# Mutating a nanobody against a FeoA family protein

The target is a FeoA family protein from Candidatus Colimorpha enterica: MTRKMSELKPGQSGRVTELHNTGDIRRRLLDLGFTPGSVVRCIGKSPLGDPTAFSVKGTVIAVRRADSEKITVAAEERKDNYR

The starting nanobody, numbered sequentially along its chain, is: QVQLQESGGGLVQAGGSLRLSCAASGSISSDSVMGWYRQAPGKEREFVAGIFWNGITAYADSVKGRFTISRDNAKNTVYLQMNSLKPEDTAVYYCAVSLLRGSIFVAPDPRDYDYWGQGTQVTVSS

All structures and binding effects described here are computed, not measured.

## Step 1: S30V and A107F

Together, S30V in CDR1 and A107F in CDR3 are expected to help. S30 only grazes target P47, whereas valine packs against P47 and L48, a plausible gain on this nonpolar loop. F107 finds no lasting contact, and binder W53 loses its hydrogen bond to the target K45 backbone and some packing. Both mutations enter the parent sequence, their effects unseparated.

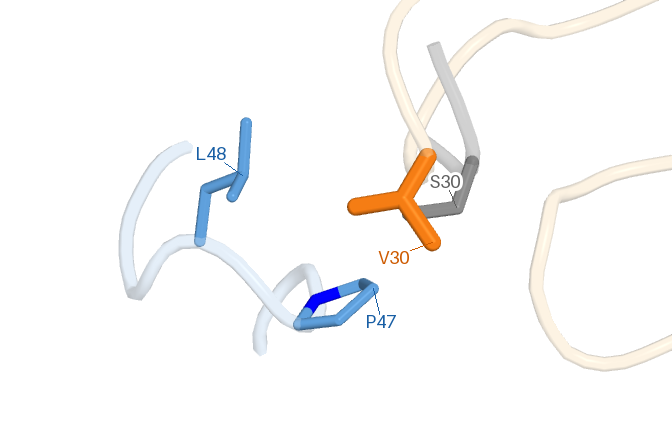
S30V beside target P47 and L48, with the old side chain gray, the new one orange and target residues blue. Here and below, any dashes link polar atoms that lie close in one sampled model; the text goes by what most predictions agree on, which may be fewer bonds.

## Step 2: S29T

The CDR1 mutation S29T is also expected to help, and joins the parent sequence. Serine has no stable contact, while threonine brushes target L48. Its extra methyl group may contribute, though so light a touch explains little.

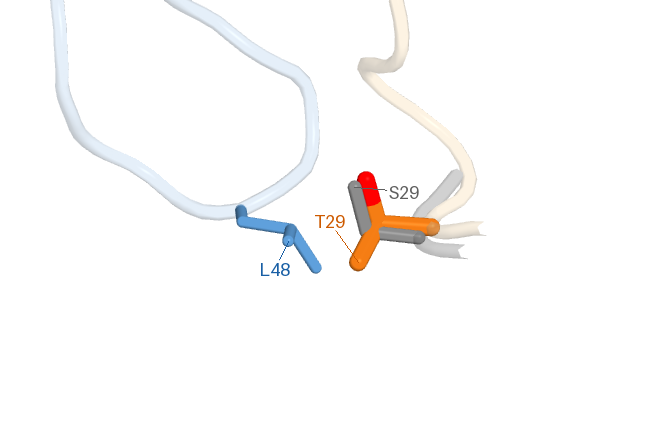
S29T beside target L48.

## Step 3: D31E and D112V

D31E in CDR1 with D112V in CDR3 is expected to hurt badly, so the parent sequence stays. The longer glutamate keeps the hydrogen bond to target S46 but stops packing against it, and binder V30 loses target L48. Uncharged valine cannot reproduce the salt bridge from D112 to target R28. Either mutation could be responsible.

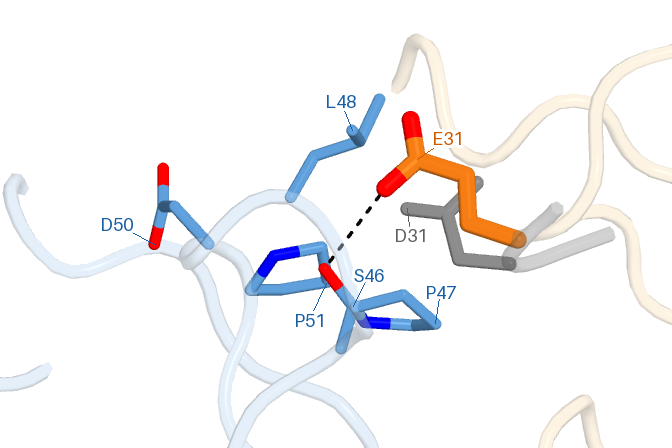
D31E with target S46, P47, L48, D50 and P51.

## Step 4: V30S and L100G

Reverting with V30S while adding L100G in CDR3 is expected to hurt greatly, and both are dropped. Serine keeps target P47 but loses L48. Glycine preserves the backbone hydrogen bond to target R64, yet has no side chain to cover P51. Binder D31 also loses its bond to target S46. Reduced nonpolar packing is a likely cost.

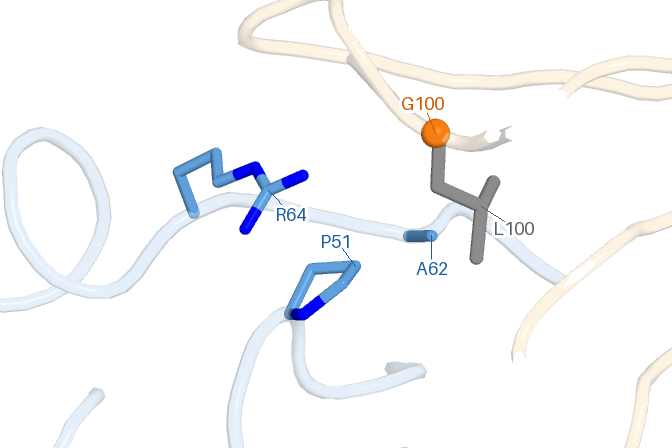
L100G with target P51, A62 and R64.

## Step 5: N54H and D112S

A large setback is expected from N54H in CDR2 with D112S, and neither is kept. N54 skims target I43, and histidine adds only faint contact with G44 and K45. S112 remains near target R28 but lacks the charge for a salt bridge, the clearest loss here.

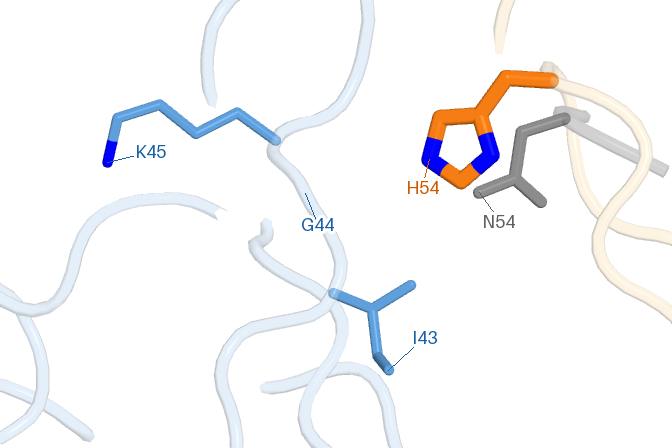
N54H beside target I43, G44 and K45.

## Step 6: I104L and D112Q

The CDR3 mutations I104L and D112Q are expected to hurt severely and are discarded. Leucine retains isoleucine's packing on target R28 and L29 and adds V63. Neutral glutamine, however, hardly reaches R28. Although binder R111 no longer sits near that like charge, the relief apparently does not offset the lost salt bridge.

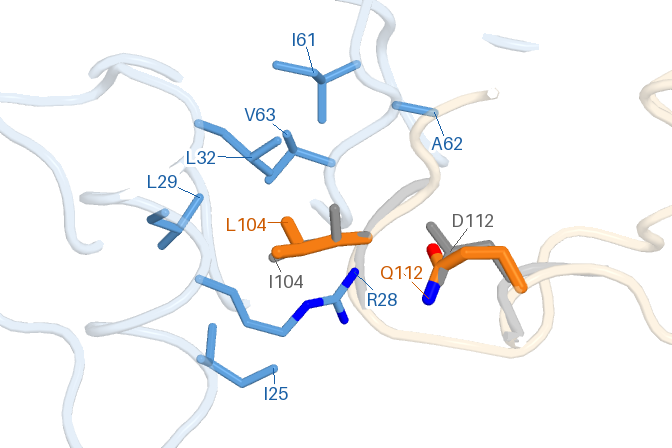
I104L and D112Q with target residues including R28, L29 and V63.

## Step 7: D112L

On its own, D112L is expected to hurt, leaving the parent sequence unchanged. The salt bridge to target R28 disappears, and leucine makes no lasting contact in its place. This isolates position 112 and suggests that losing its charge contributes to the earlier setbacks.

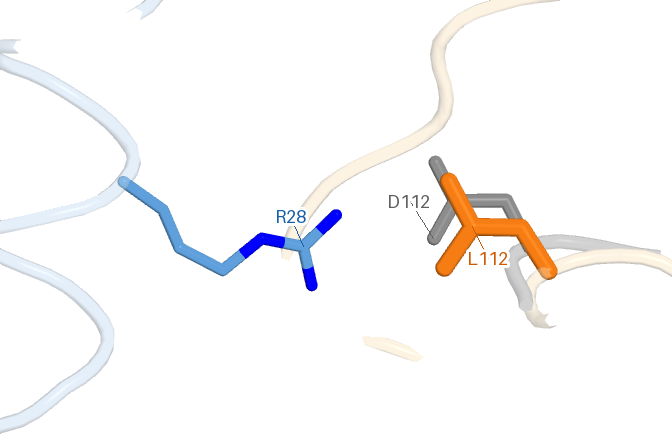
D112L near target R28.

## Step 8: I104Y and D112N

Pairing I104Y with D112N is expected to hurt, and the pair is set aside. Tyrosine trades target L29 for I25 and L32, while packing against and hydrogen bonding to R28. Asparagine resembles aspartate in shape but loses the R28 salt bridge, again pointing to charge as the useful property.

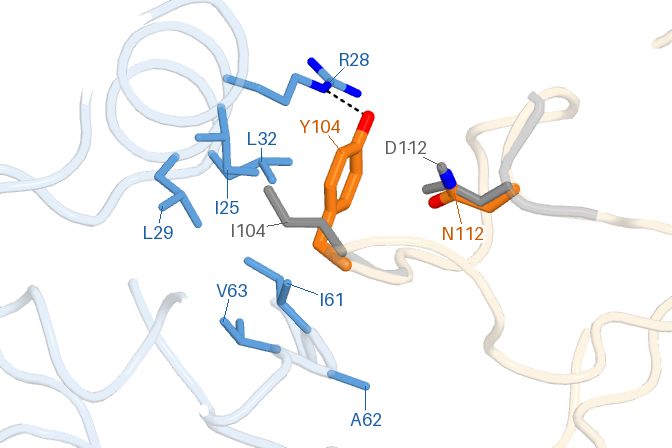
I104Y and D112N with target residues including I25, R28, L29 and L32.

## Step 9: F52L and F107A

F52L in CDR2 and the reversion F107A are expected to hurt, so neither is retained. F52 packs on target V60 and A62, but the smaller leucine holds only V60. A107 gains a backbone hydrogen bond with V60 where F107 has no persistent contact. These mixed changes do not reveal which mutation is costly.

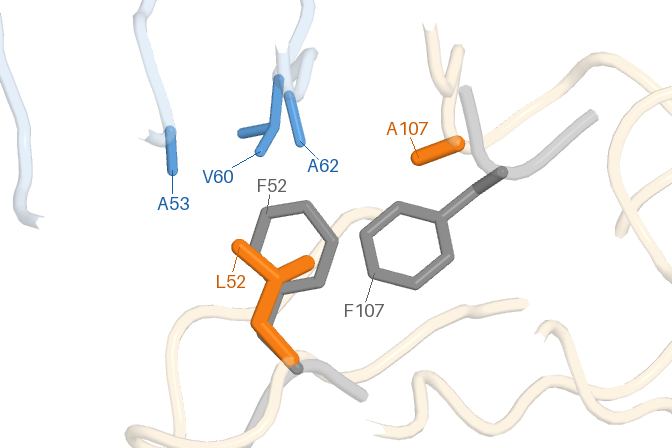
F52L and F107A with target A53, V60 and A62.

## Step 10: F52T and F105A

Shrinking two aromatic residues through F52T and F105A is expected to hurt a great deal, and the parent sequence stands. Threonine loses the packing on target V60 and A62. In CDR3, A105 keeps the backbone hydrogen bond with A62, which needs no ring. Binder D31 trades target S46 for P51 and a salt bridge with R64, suggesting that CDR1 shifts.

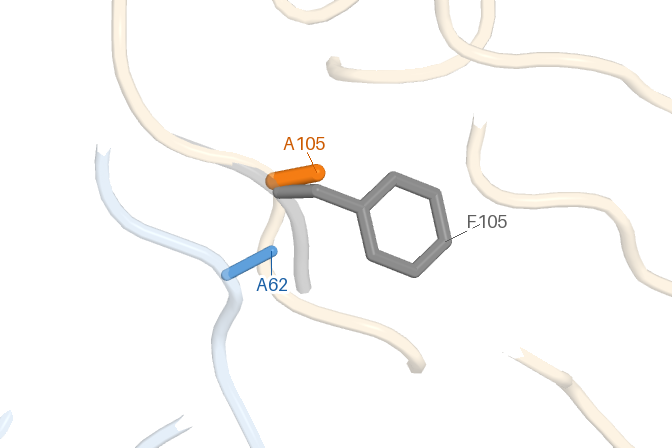
F105A beside target A62.

## Step 11: F52L and R101K

F52L with the CDR3 mutation R101K is expected to make little difference, and is not adopted. Leucine only brushes target A53 and V60, while lysine, like arginine, just grazes target R64. The ring at position 52 thus seems dispensable, which casts suspicion on F107A in step 9.

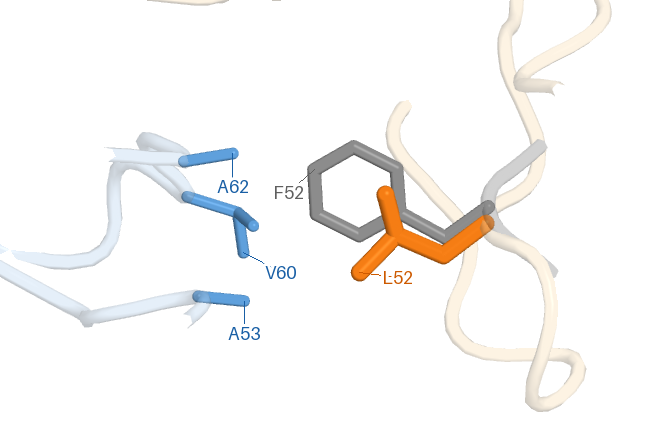
F52L with target A53, V60 and A62.

## Step 12: T29Y and F52I

T29Y and F52I are expected to hurt substantially and go no further. Tyrosine, for all its bulk, touches target L48 as lightly as threonine does. Isoleucine gives up the packing on target V60 and A62 for marginal contact with A53 and V60. Leucine does much the same in step 11, so the contacts leave this large drop unexplained.

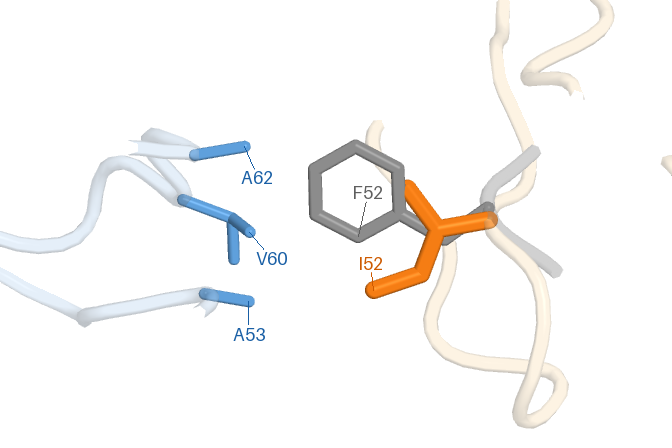
F52I with target A53, V60 and A62.

## Step 13: I104F and D109S

In CDR3, I104F plus D109S is expected to hurt considerably, and both are rejected. Phenylalanine extends the packing from target R28 and L29 to I25, L32, I61 and V63, and binder R111 gains a salt bridge with target D24. Serine, though, reduces the D109 salt bridge with R28 to a hydrogen bond. That loss may outweigh the additions, or the ring may fit poorly.

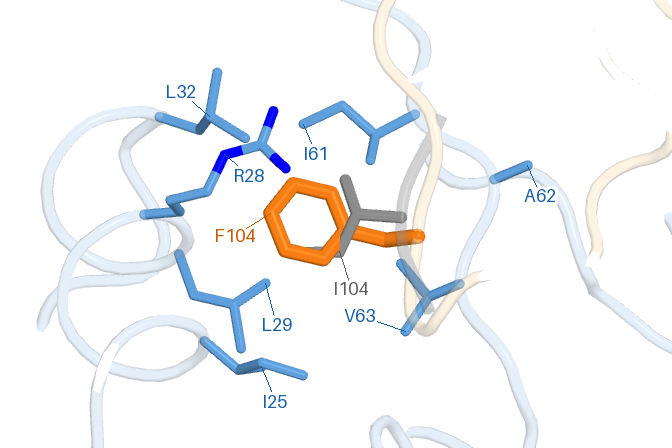
I104F among target residues including I25, R28, L29, L32, I61 and V63.

## Step 14: D31Y and V106F

D31Y with V106F in CDR3 is expected to hurt, so the parent sequence remains. Tyrosine keeps target P47 and L48 but loses aspartate's hydrogen bond to S46, and binder V30 no longer packs on that loop. F106 adds target T59 to valine's contacts with L32 and I61, apparently too little compensation.

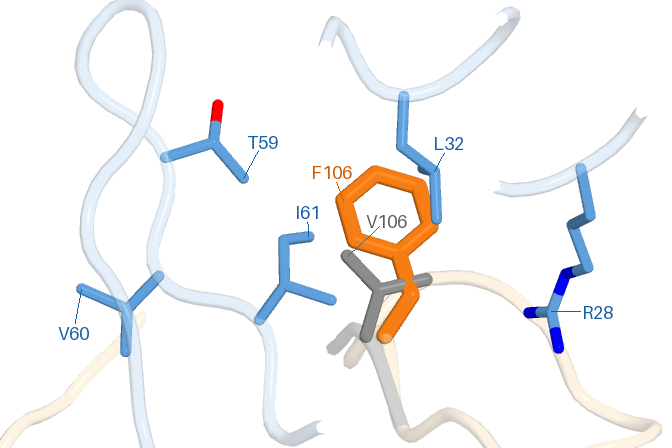
V106F with target residues including L32, T59 and I61.

## Step 15: W53Y and R111P

W53Y in CDR2 and R111P in CDR3 are expected to hurt heavily and are not carried forward. Tryptophan's broad ring covers target K45, S46, P47 and A53, whereas tyrosine retains only P47. Binder V30 and D31 lose contacts on the same loop. Proline removes a positive charge near target R28, attractive in principle, but may also distort CDR3.

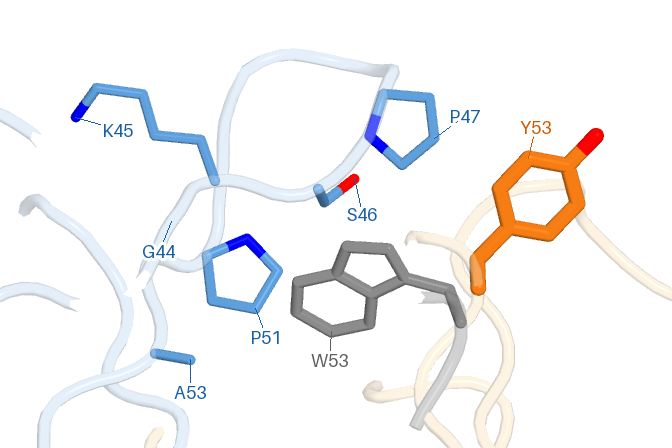
W53Y with target residues including K45, S46, P47 and A53.

## Step 16: V30F and R101D

Combining V30F with R101D is expected to hurt, and the parent sequence is kept. Phenylalanine loses valine's packing on target P47 and L48, perhaps because it is too large to settle there. Aspartate could complement target R64, but contacts it as faintly as arginine does and forms no salt bridge.

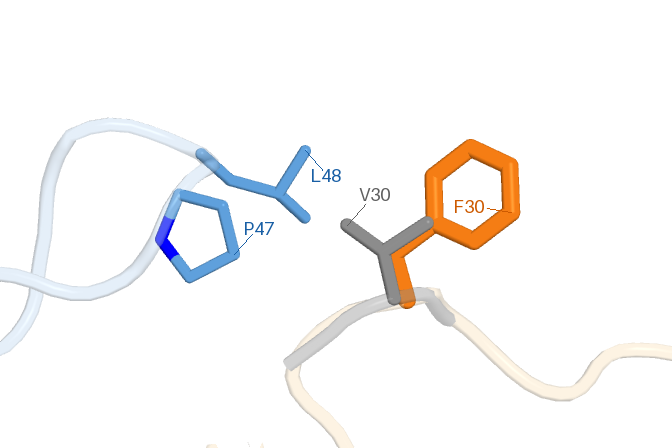
V30F near target P47 and L48.

## Step 17: F52L and P108T

F52L with P108T in CDR3 is expected to help, and both enter the parent sequence. Leucine gives up packing on target V60 and A62, only skimming A53 and V60. Binder W53 now packs on A62 and regains its hydrogen bond to the target K45 backbone. Neither P108 nor T108 holds a target contact. Since F52L brings no gain in its other pairings, threonine may act indirectly through loop shape, but it is never tested alone.

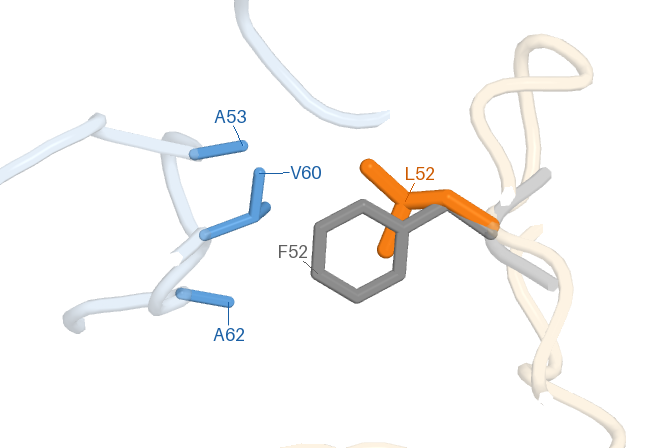
F52L with target A53, V60 and A62.

## The resulting design

The best design carries S29T, S30V, F52L, A107F and P108T. It is predicted to bind far better than the starting nanobody, with a confidently modelled interface.

Its sequence is: QVQLQESGGGLVQAGGSLRLSCAASGSITVDSVMGWYRQAPGKEREFVAGILWNGITAYADSVKGRFTISRDNAKNTVYLQMNSLKPEDTAVYYCAVSLLRGSIFVFTDPRDYDYWGQGTQVTVSS

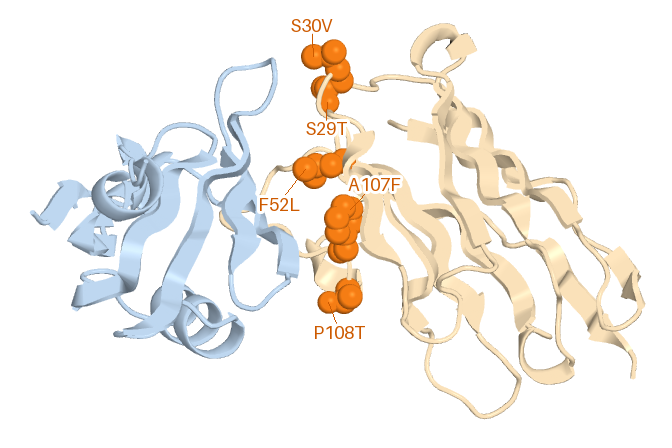
The final complex, with the target pale blue, the binder pale orange and side chains that differ from the start as orange spheres.

## What this target wants

The predictions favor negative charge around target R28, supplied by binder D109 and D112. Every variant that neutralizes either fares worse, although only D112L is tested alone.

Along the target's K45 to P51 stretch, they favor compact nonpolar V30 against P47 and L48, D31 hydrogen bonding to S46, a broad W53 ring, and L100 covering P51. Threonine is preferred to serine at binder position 29, and leucine can serve at 52.

Aliphatic I104 and V106 cover the target's nonpolar patch around L29, L32 and I61, while binder I56 rests on target I43. Binder L100, S103 and F105 make backbone hydrogen bonds with target R64 and A62, and S103 also bonds to target D67.

The predictions argue against trading the R28 salt bridges for extra packing, or shrinking binder W53 or L100. New aromatic residues at binder positions 29, 30, 31, 104 and 106 also appear only in less favored designs, though always alongside another mutation.